Scientist: The target is succinate dehydrogenase assembly factor 2 from Pseudovibrio: MDQNENIQLENRRKRMIYRCEHRGMKEMDLLLGSYARAHIPQMDGGQLDAFEAFMSLQDQDLYAWFIGSKPIPAEHNTPLFQQVLAFYRDQLNEKL

The starting nanobody, numbered sequentially along its chain, is: QVQLQESGGGLVQPGGSLRLSCAASGSSISDKKMGWYRQAPGKQRELVAAITRSGGTNYADSVKGRFTISRDNAKNTVYLQMNSLKPEDTAVYYCTAVDFFSLTQYWGQGTQVTVSS

Predicted structure:
Amino acid sequence: MDQNENIQLENRRKRMIYRCEHRGMKEMDLLLGSYARAHIPQMDGGQLDAFEAFMSLQDQDLYAWFIGSKPIPAEHNTPLFQQVLAFYRDQLNEKL
Amino acid sequence: QVQLQESGGGLVQPGGSLRLSCAASGSSISDKKMGWYRQAPGKQRELVAAITRSGGTNYADSVKGRFTISRDNAKNTVYLQMNSLKPEDTAVYYCTAVDFFSLTQYWGQGTQVTVSS
């Protein structure tokens, strides 16, 4: 991977973290922002592609799935969704 | 943002039962993890029981099989059913809540439970 590609990948990571922290819904800013800060720095291009697809989901749907007010559809119940959920549950468990 | 008020404490004989209630106001508990801590004189505060938003429970080893935590989101209330009470259960019992998204933790004022002959 040449030096220019590394710079572009790093810029992509920074932009994606910013987008997670500034979605416009307080709950999703908090949840996805904290996950993004912890995990995006270690993602390669393919992992970033998968995470960007996840980020494109609507906040209202994500909110409902995370709090359990609606069941997550099978097509969205991916290993990535479960990883994000588990990460947040671990932070919650540290409090109580 | 949420206020927690415990009730149901009191004096009870060994082997007896008590049910503690934690009434929440100001916001719903439906998006919160709820729990009970206790603190006996001269001891550190310890976790007694916790219940997740989905109903998953966790207990201290010293109370397993005797205590049951439950939640009623419609009544905005959390309960601790305490059976087979022992003198070592004597403590002030505190209700606590953690907001799922902000991770802010809230505490009640406590209710005294005394187990004595």

How does it sit?

Colleague: Its CDR3 lies against the target's helices. Binder F101 touches target E27, M28, L31, Y63 and I67, while binder F100 and L103 meet target Y88 and L92. Binder K33, Y37, A50, T96 and V98 surround the target's terminal L96, and binder R53 reaches target I67. All structures and binding effects here are computed estimates, untested by experiment.

Scientist: What happens with F100->Q and S102->G in CDR3?

Colleague: Computed binding goes down sharply. F100 rests on target Y88 and L92, while S102 only grazes target L30 and Y88. The candidate has no reliable pose. Losing the aromatic ring or loosening the loop with glycine could each be responsible.

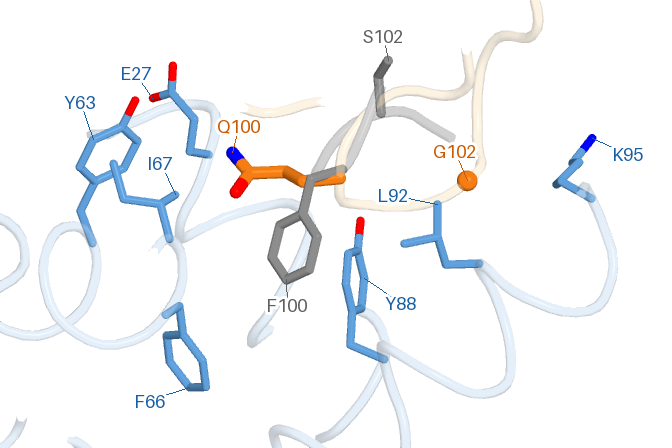
F100->Q and S102->G overlaid on the baseline pose near target Y88 and L92, with old side chains gray, new ones orange and target residues blue. Only one of the repeated predictions is pictured each time, with dashes for its possible hydrogen bonds; only those that persist from model to model count as bonds in the text.

Scientist: And T96->S with F100->T?

Colleague: That pair is computed to be strongly unfavorable. Both CDR3 side chains shrink, one beside target L96 and one beside target Y88 and L92. Reduced nonpolar cover may explain the uncertain placement, though neither change is isolated.

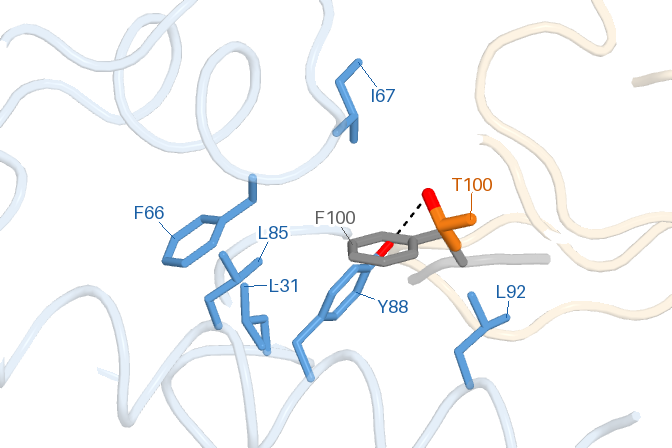
F100->T near target F66, Y88 and L92.

Scientist: How about S102->N with Q105->W?

Colleague: Computed binding goes far down, with no dependable pose. Q105 in CDR3 hydrogen-bonds to the backbone of target K95, which a bulky tryptophan may be unable to do. Asparagine could also disturb the loop.

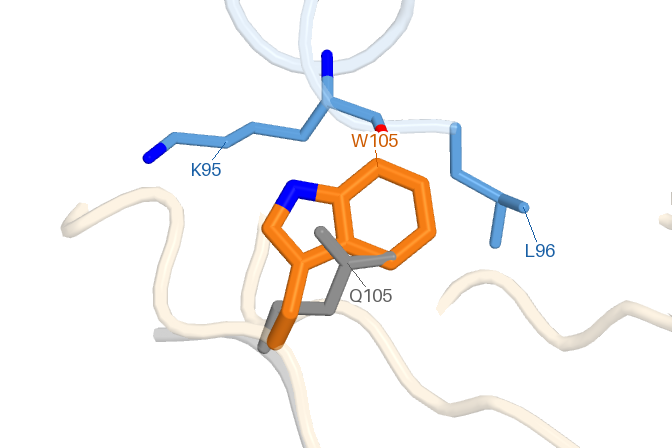
Q105->W overlaid on the baseline pose beside target K95 and L96.

Scientist: What do D99->P and F101->L do?

Colleague: They are computed to be very unfavorable, and the pose becomes uncertain. D99 merely brushes target L92, but proline constrains the CDR3 backbone. Leucine lacks the flat ring that F101 sets among target M28, L31 and Y63. Either could matter.

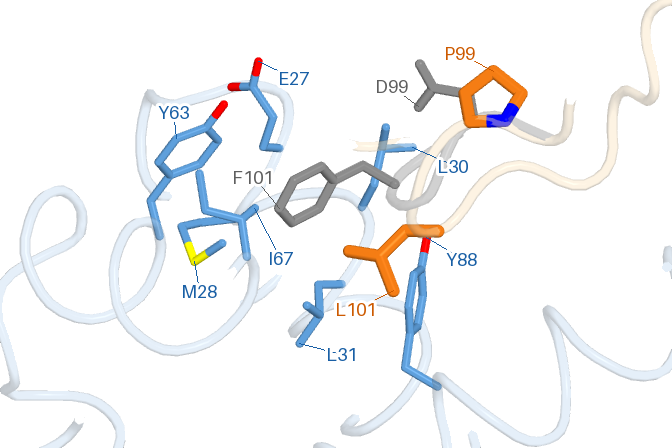
D99->P and F101->L overlaid on the baseline pose near target M28, L31 and Y63.

Scientist: What about L103->I alone?

Colleague: Computed binding goes down steeply. L103 lies against target Y88, Q91 and L92, and no convincing arrangement emerges with isoleucine. It is just as nonpolar but branches nearer the backbone, so shape seems to count.

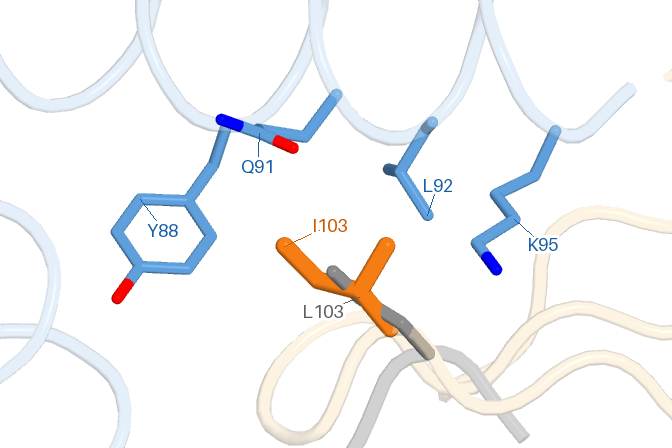
L103->I beside target Y88, Q91 and L92.

Scientist: And T96->Q?

Colleague: It is computed to be highly unfavorable. The compact threonine touches target L96, and the longer, more polar glutamine may not fit there. Its own contacts cannot be assigned reliably.

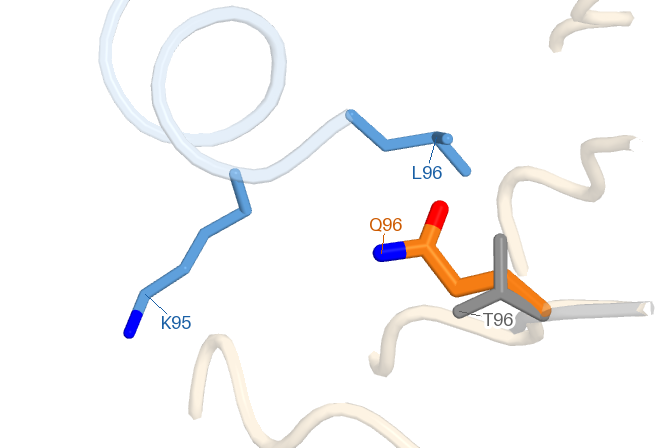
T96->Q overlaid on the baseline pose near target K95 and L96.

Scientist: What does T52->S do in CDR2?

Colleague: Computed binding stays about level. Neither side chain makes lasting contact with the target, so the lost methyl group probably matters little. The baseline keeps threonine.

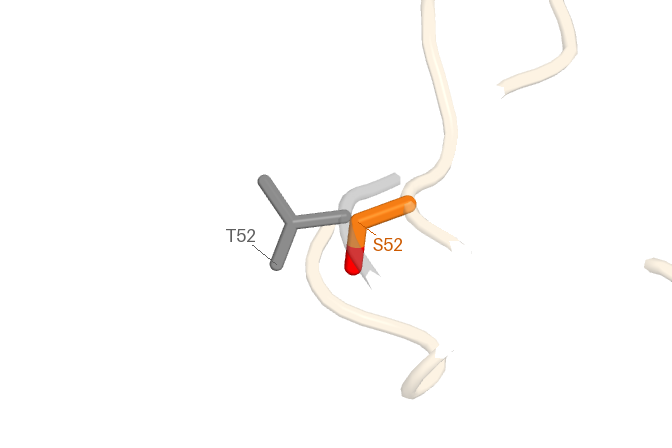
T52->S, with no target residue close enough to show.

Scientist: How does Q105->N fare?

Colleague: Computed binding goes down a long way, and the placement is unreliable. Asparagine keeps the amide but is one carbon shorter, so it may fall short of the target K95 backbone that glutamine reaches.

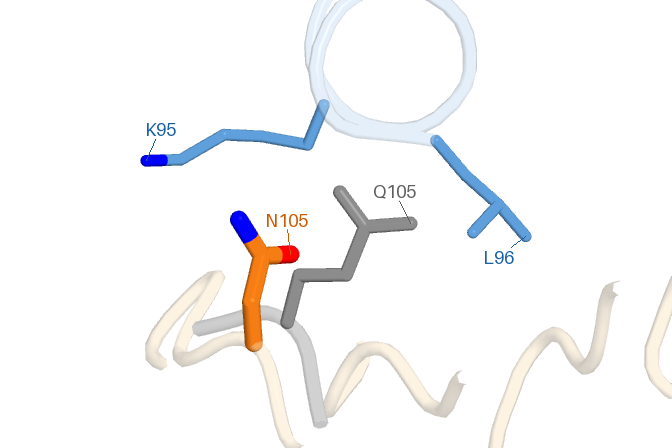
Q105->N beside target K95 and L96.

Scientist: Suppose V98->T comes with D99->E.

Colleague: The combination is computed to be strongly unfavorable, without a trustworthy pose. V98 nestles against target L92, K95 and L96, so threonine would bring a hydroxyl into a largely nonpolar spot. The longer acid at binder position 99 may contribute too.

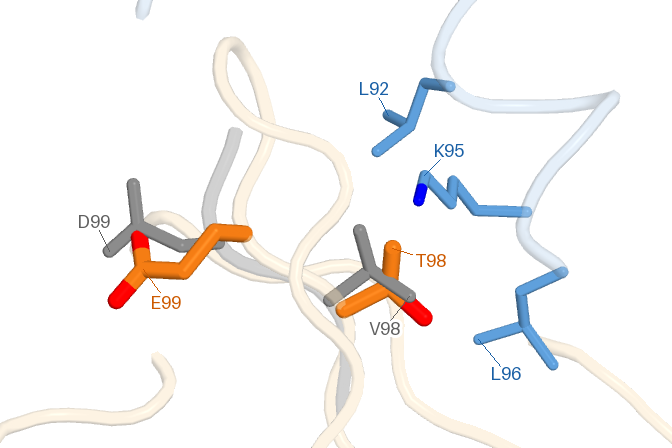
V98->T and D99->E overlaid on the baseline pose near target L92, K95 and L96.

Scientist: And V98->T with F101->Y?

Colleague: Computed binding again goes down heavily, leaving the pose unresolved. Each change introduces a hydroxyl, one near target L92 and the other near target Y63 and I67. Burying either could be costly, but this candidate cannot separate them.

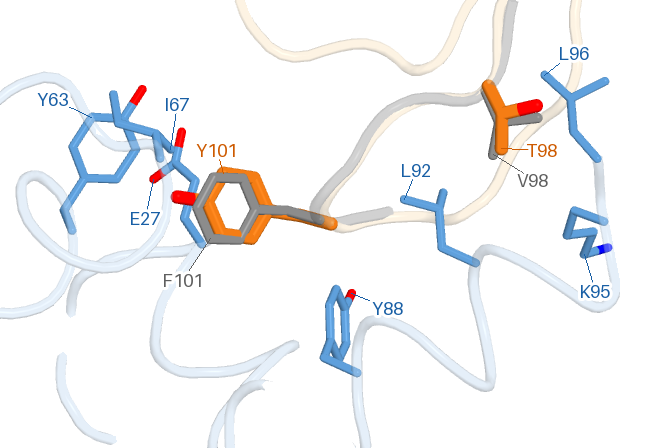
V98->T and F101->Y overlaid on the baseline pose near target Y63, I67 and L92.

Scientist: What about F101->D by itself?

Colleague: That is computed to be very unfavorable, and no credible pose results. Aspartate removes the ring from target M28, L31, Y63 and I67 and would put negative charge near target E27. With the leucine and tyrosine candidates, this suggests a preference for a plain aromatic ring.

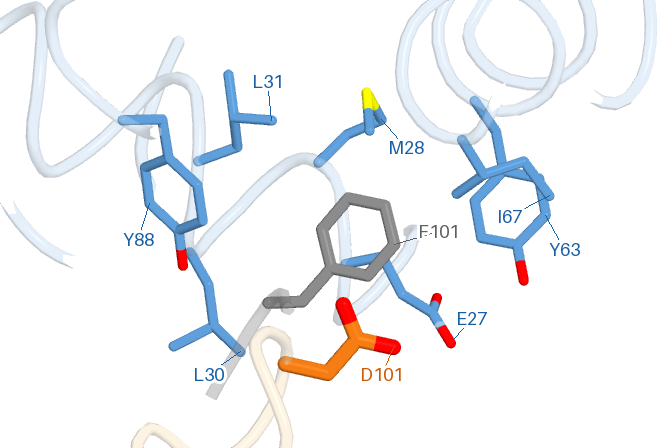
F101->D overlaid on the baseline pose near target E27, M28, L31 and Y63.

Scientist: How does T96->L turn out?

Colleague: Computed binding goes down sharply. Leucine might seem a natural partner for target L96, yet the complex is poorly defined. Given the serine and glutamine candidates, threonine's particular size and branching may be what suits this spot.

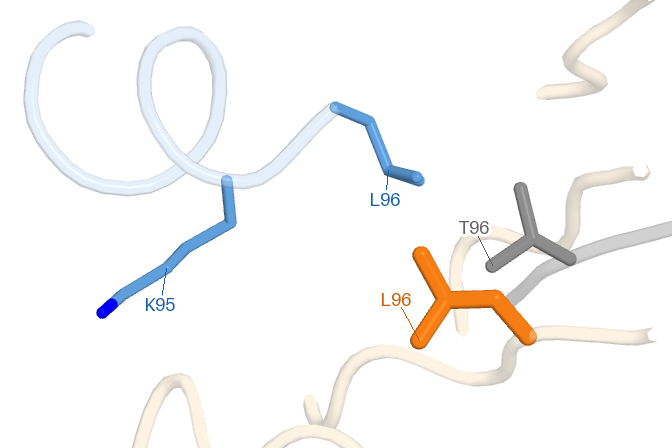
Binder T96->L beside target K95 and L96.

Scientist: And S102->Y?

Colleague: It is computed to be highly unfavorable, with no settled pose. Serine's faint contacts with target L30 and Y88 do not explain so large an effect. It may support the shape of CDR3, which would also fit the glycine and asparagine candidates.

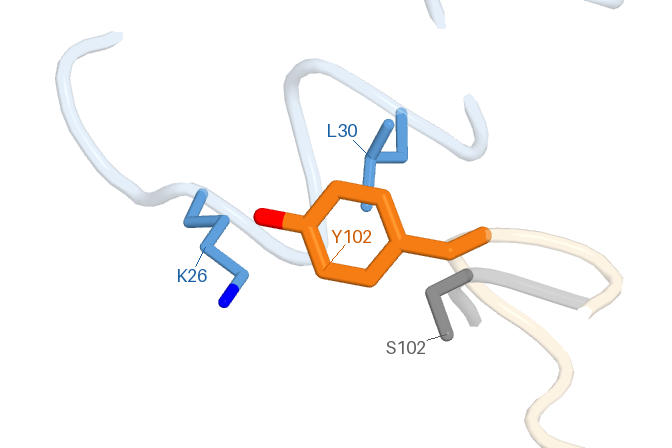
S102->Y overlaid on the baseline pose near target K26 and L30.

Scientist: What happens with R53->L and S54->V in CDR2?

Colleague: Computed binding goes up greatly, and this becomes the baseline. L53 keeps arginine's contact with target I67 but gives up its hydrogen bond to that residue's backbone. V54 lightly touches target I67 and G68, where serine has no stable contact.

Elsewhere, binder F100 gains contact with target L31 and F66, binder F100 and F101 lose their backbone hydrogen bonds to target Y88, and binder D31 comes near the like-charged target E27. Better nonpolar packing plausibly outweighs those costs, though the credit belongs to the pair.

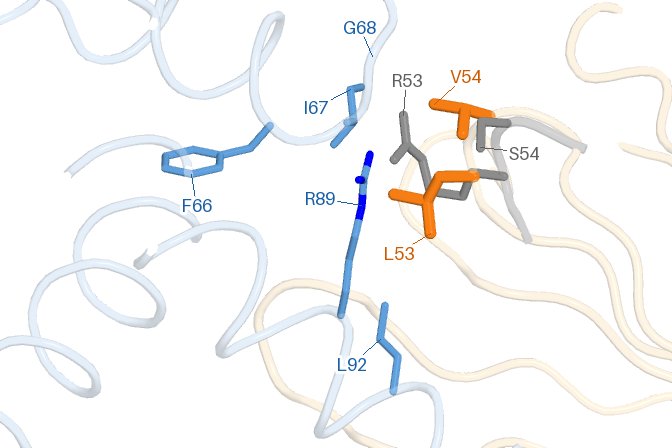
R53->L and S54->V near target F66, I67 and G68.

Scientist: On that baseline, what does K33->I do in CDR1?

Colleague: It is computed to be strongly unfavorable, and the placement turns uncertain. Lysine lays its chain against target L92 and L96 and hydrogen-bonds to target N93 and the L96 backbone. Isoleucine's side chain can make neither bond, which probably explains the loss.

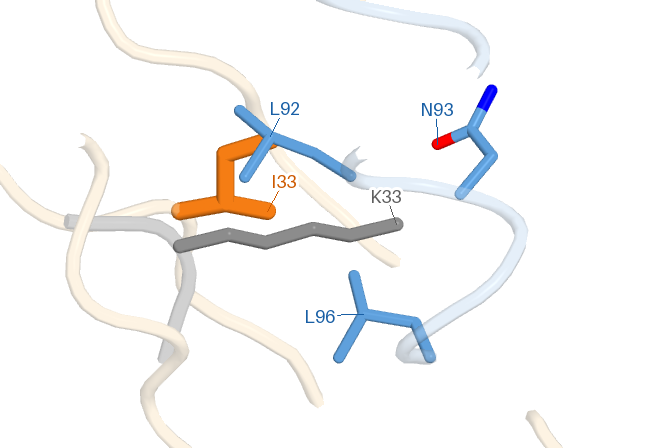
K33->I beside target L92, N93 and L96.

Scientist: And S30->I, also in CDR1?

Colleague: Computed binding goes up, and the change joins the baseline. Serine only skims target I67, whereas isoleucine sits firmly against it. The larger nonpolar side chain likely extends the patch that binder L53 already covers.

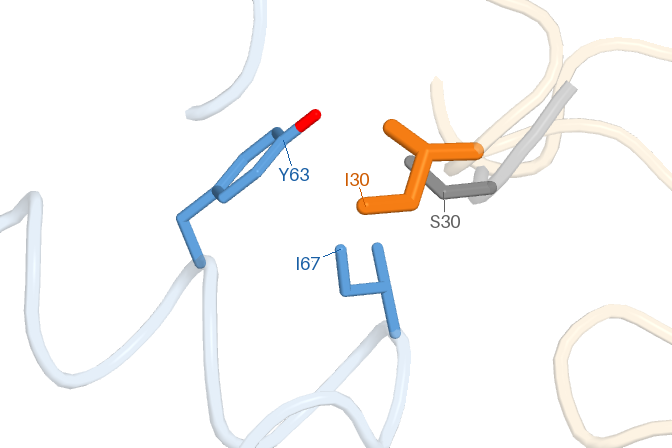
S30->I near target Y63 and I67.

Scientist: How about L103->A?

Colleague: Computed binding goes far down, with no reliable pose. In this baseline, leucine touches target K95 as well as Y88, Q91 and L92. Alanine's methyl group is probably too small to span that surface.

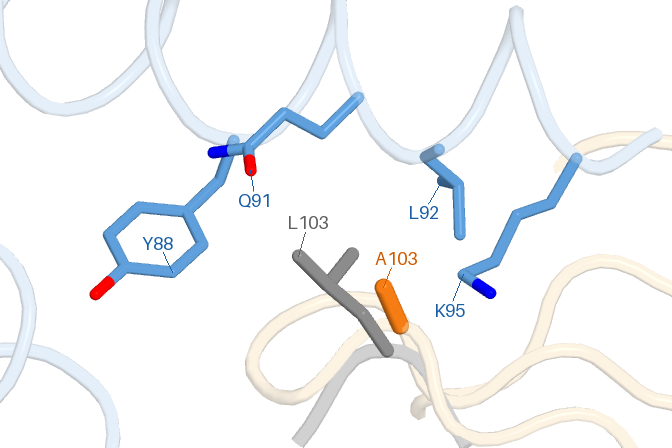
L103->A overlaid on the baseline pose near target Y88, Q91, L92 and K95.

Scientist: And L103->S?

Colleague: It is computed to be very unfavorable, again without a clear pose. Serine is small and polar, poorly matched to target Y88 and L92. Considering isoleucine and alanine too, this site seems to need leucine's shape as well as its bulk.

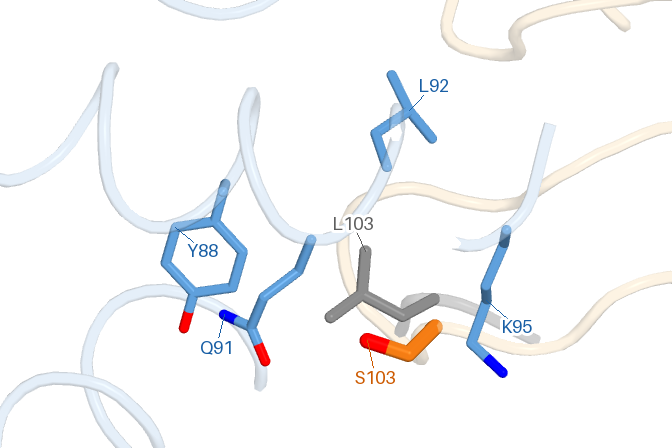
L103->S overlaid on the baseline pose near target Y88, Q91, L92 and K95.

Scientist: Which design is best overall?

Colleague: The one carrying S30->I, R53->L and S54->V: QVQLQESGGGLVQPGGSLRLSCAASGSSIIDKKMGWYRQAPGKQRELVAAITLVGGTNYADSVKGRFTISRDNAKNTVYLQMNSLKPEDTAVYYCTAVDFFSLTQYWGQGTQVTVSS

Its computed binding is far above the start's, with moderate confidence in the interface. In this model, binder V54 rests on target G68, binder D31 hydrogen-bonds to target Y63, and binder F100 touches target L31, F66, L85 and Y88.

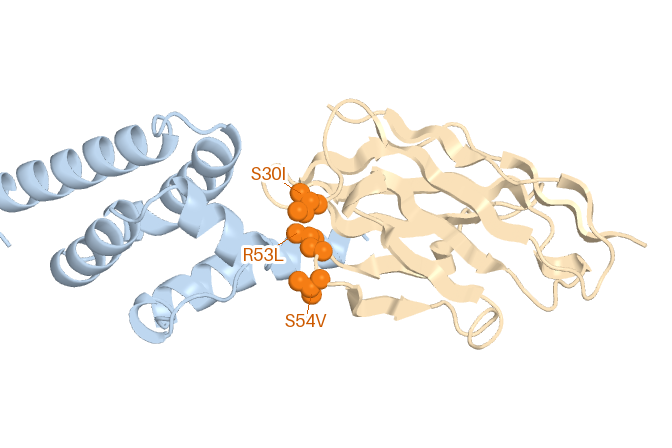
The final complex, with the target pale blue, the binder pale orange and the changed side chains at positions 30, 53 and 54 as orange spheres.

Scientist: So what does this target want from a binder?

Colleague: The predictions favor nonpolar side chains around target I67 and G68: isoleucine at binder position 30, and leucine with valine at 53 and 54. They favor keeping CDR3 intact, with F100 and F101 against the patch around target L31, L103 on target Y88 and L92, compact T96 and V98 by target L96, and serine at 102. The evidence for F100 and V98 comes only from paired changes.

Near the target's C-terminus, they favor long polar side chains that reach hydrogen-bond partners, as binder K33 does and Q105 does in the starting model. They argue against removing those bonds, putting an acid at binder position 101, shrinking or reshaping L103, or enlarging T96, even when the replacement looks chemically similar.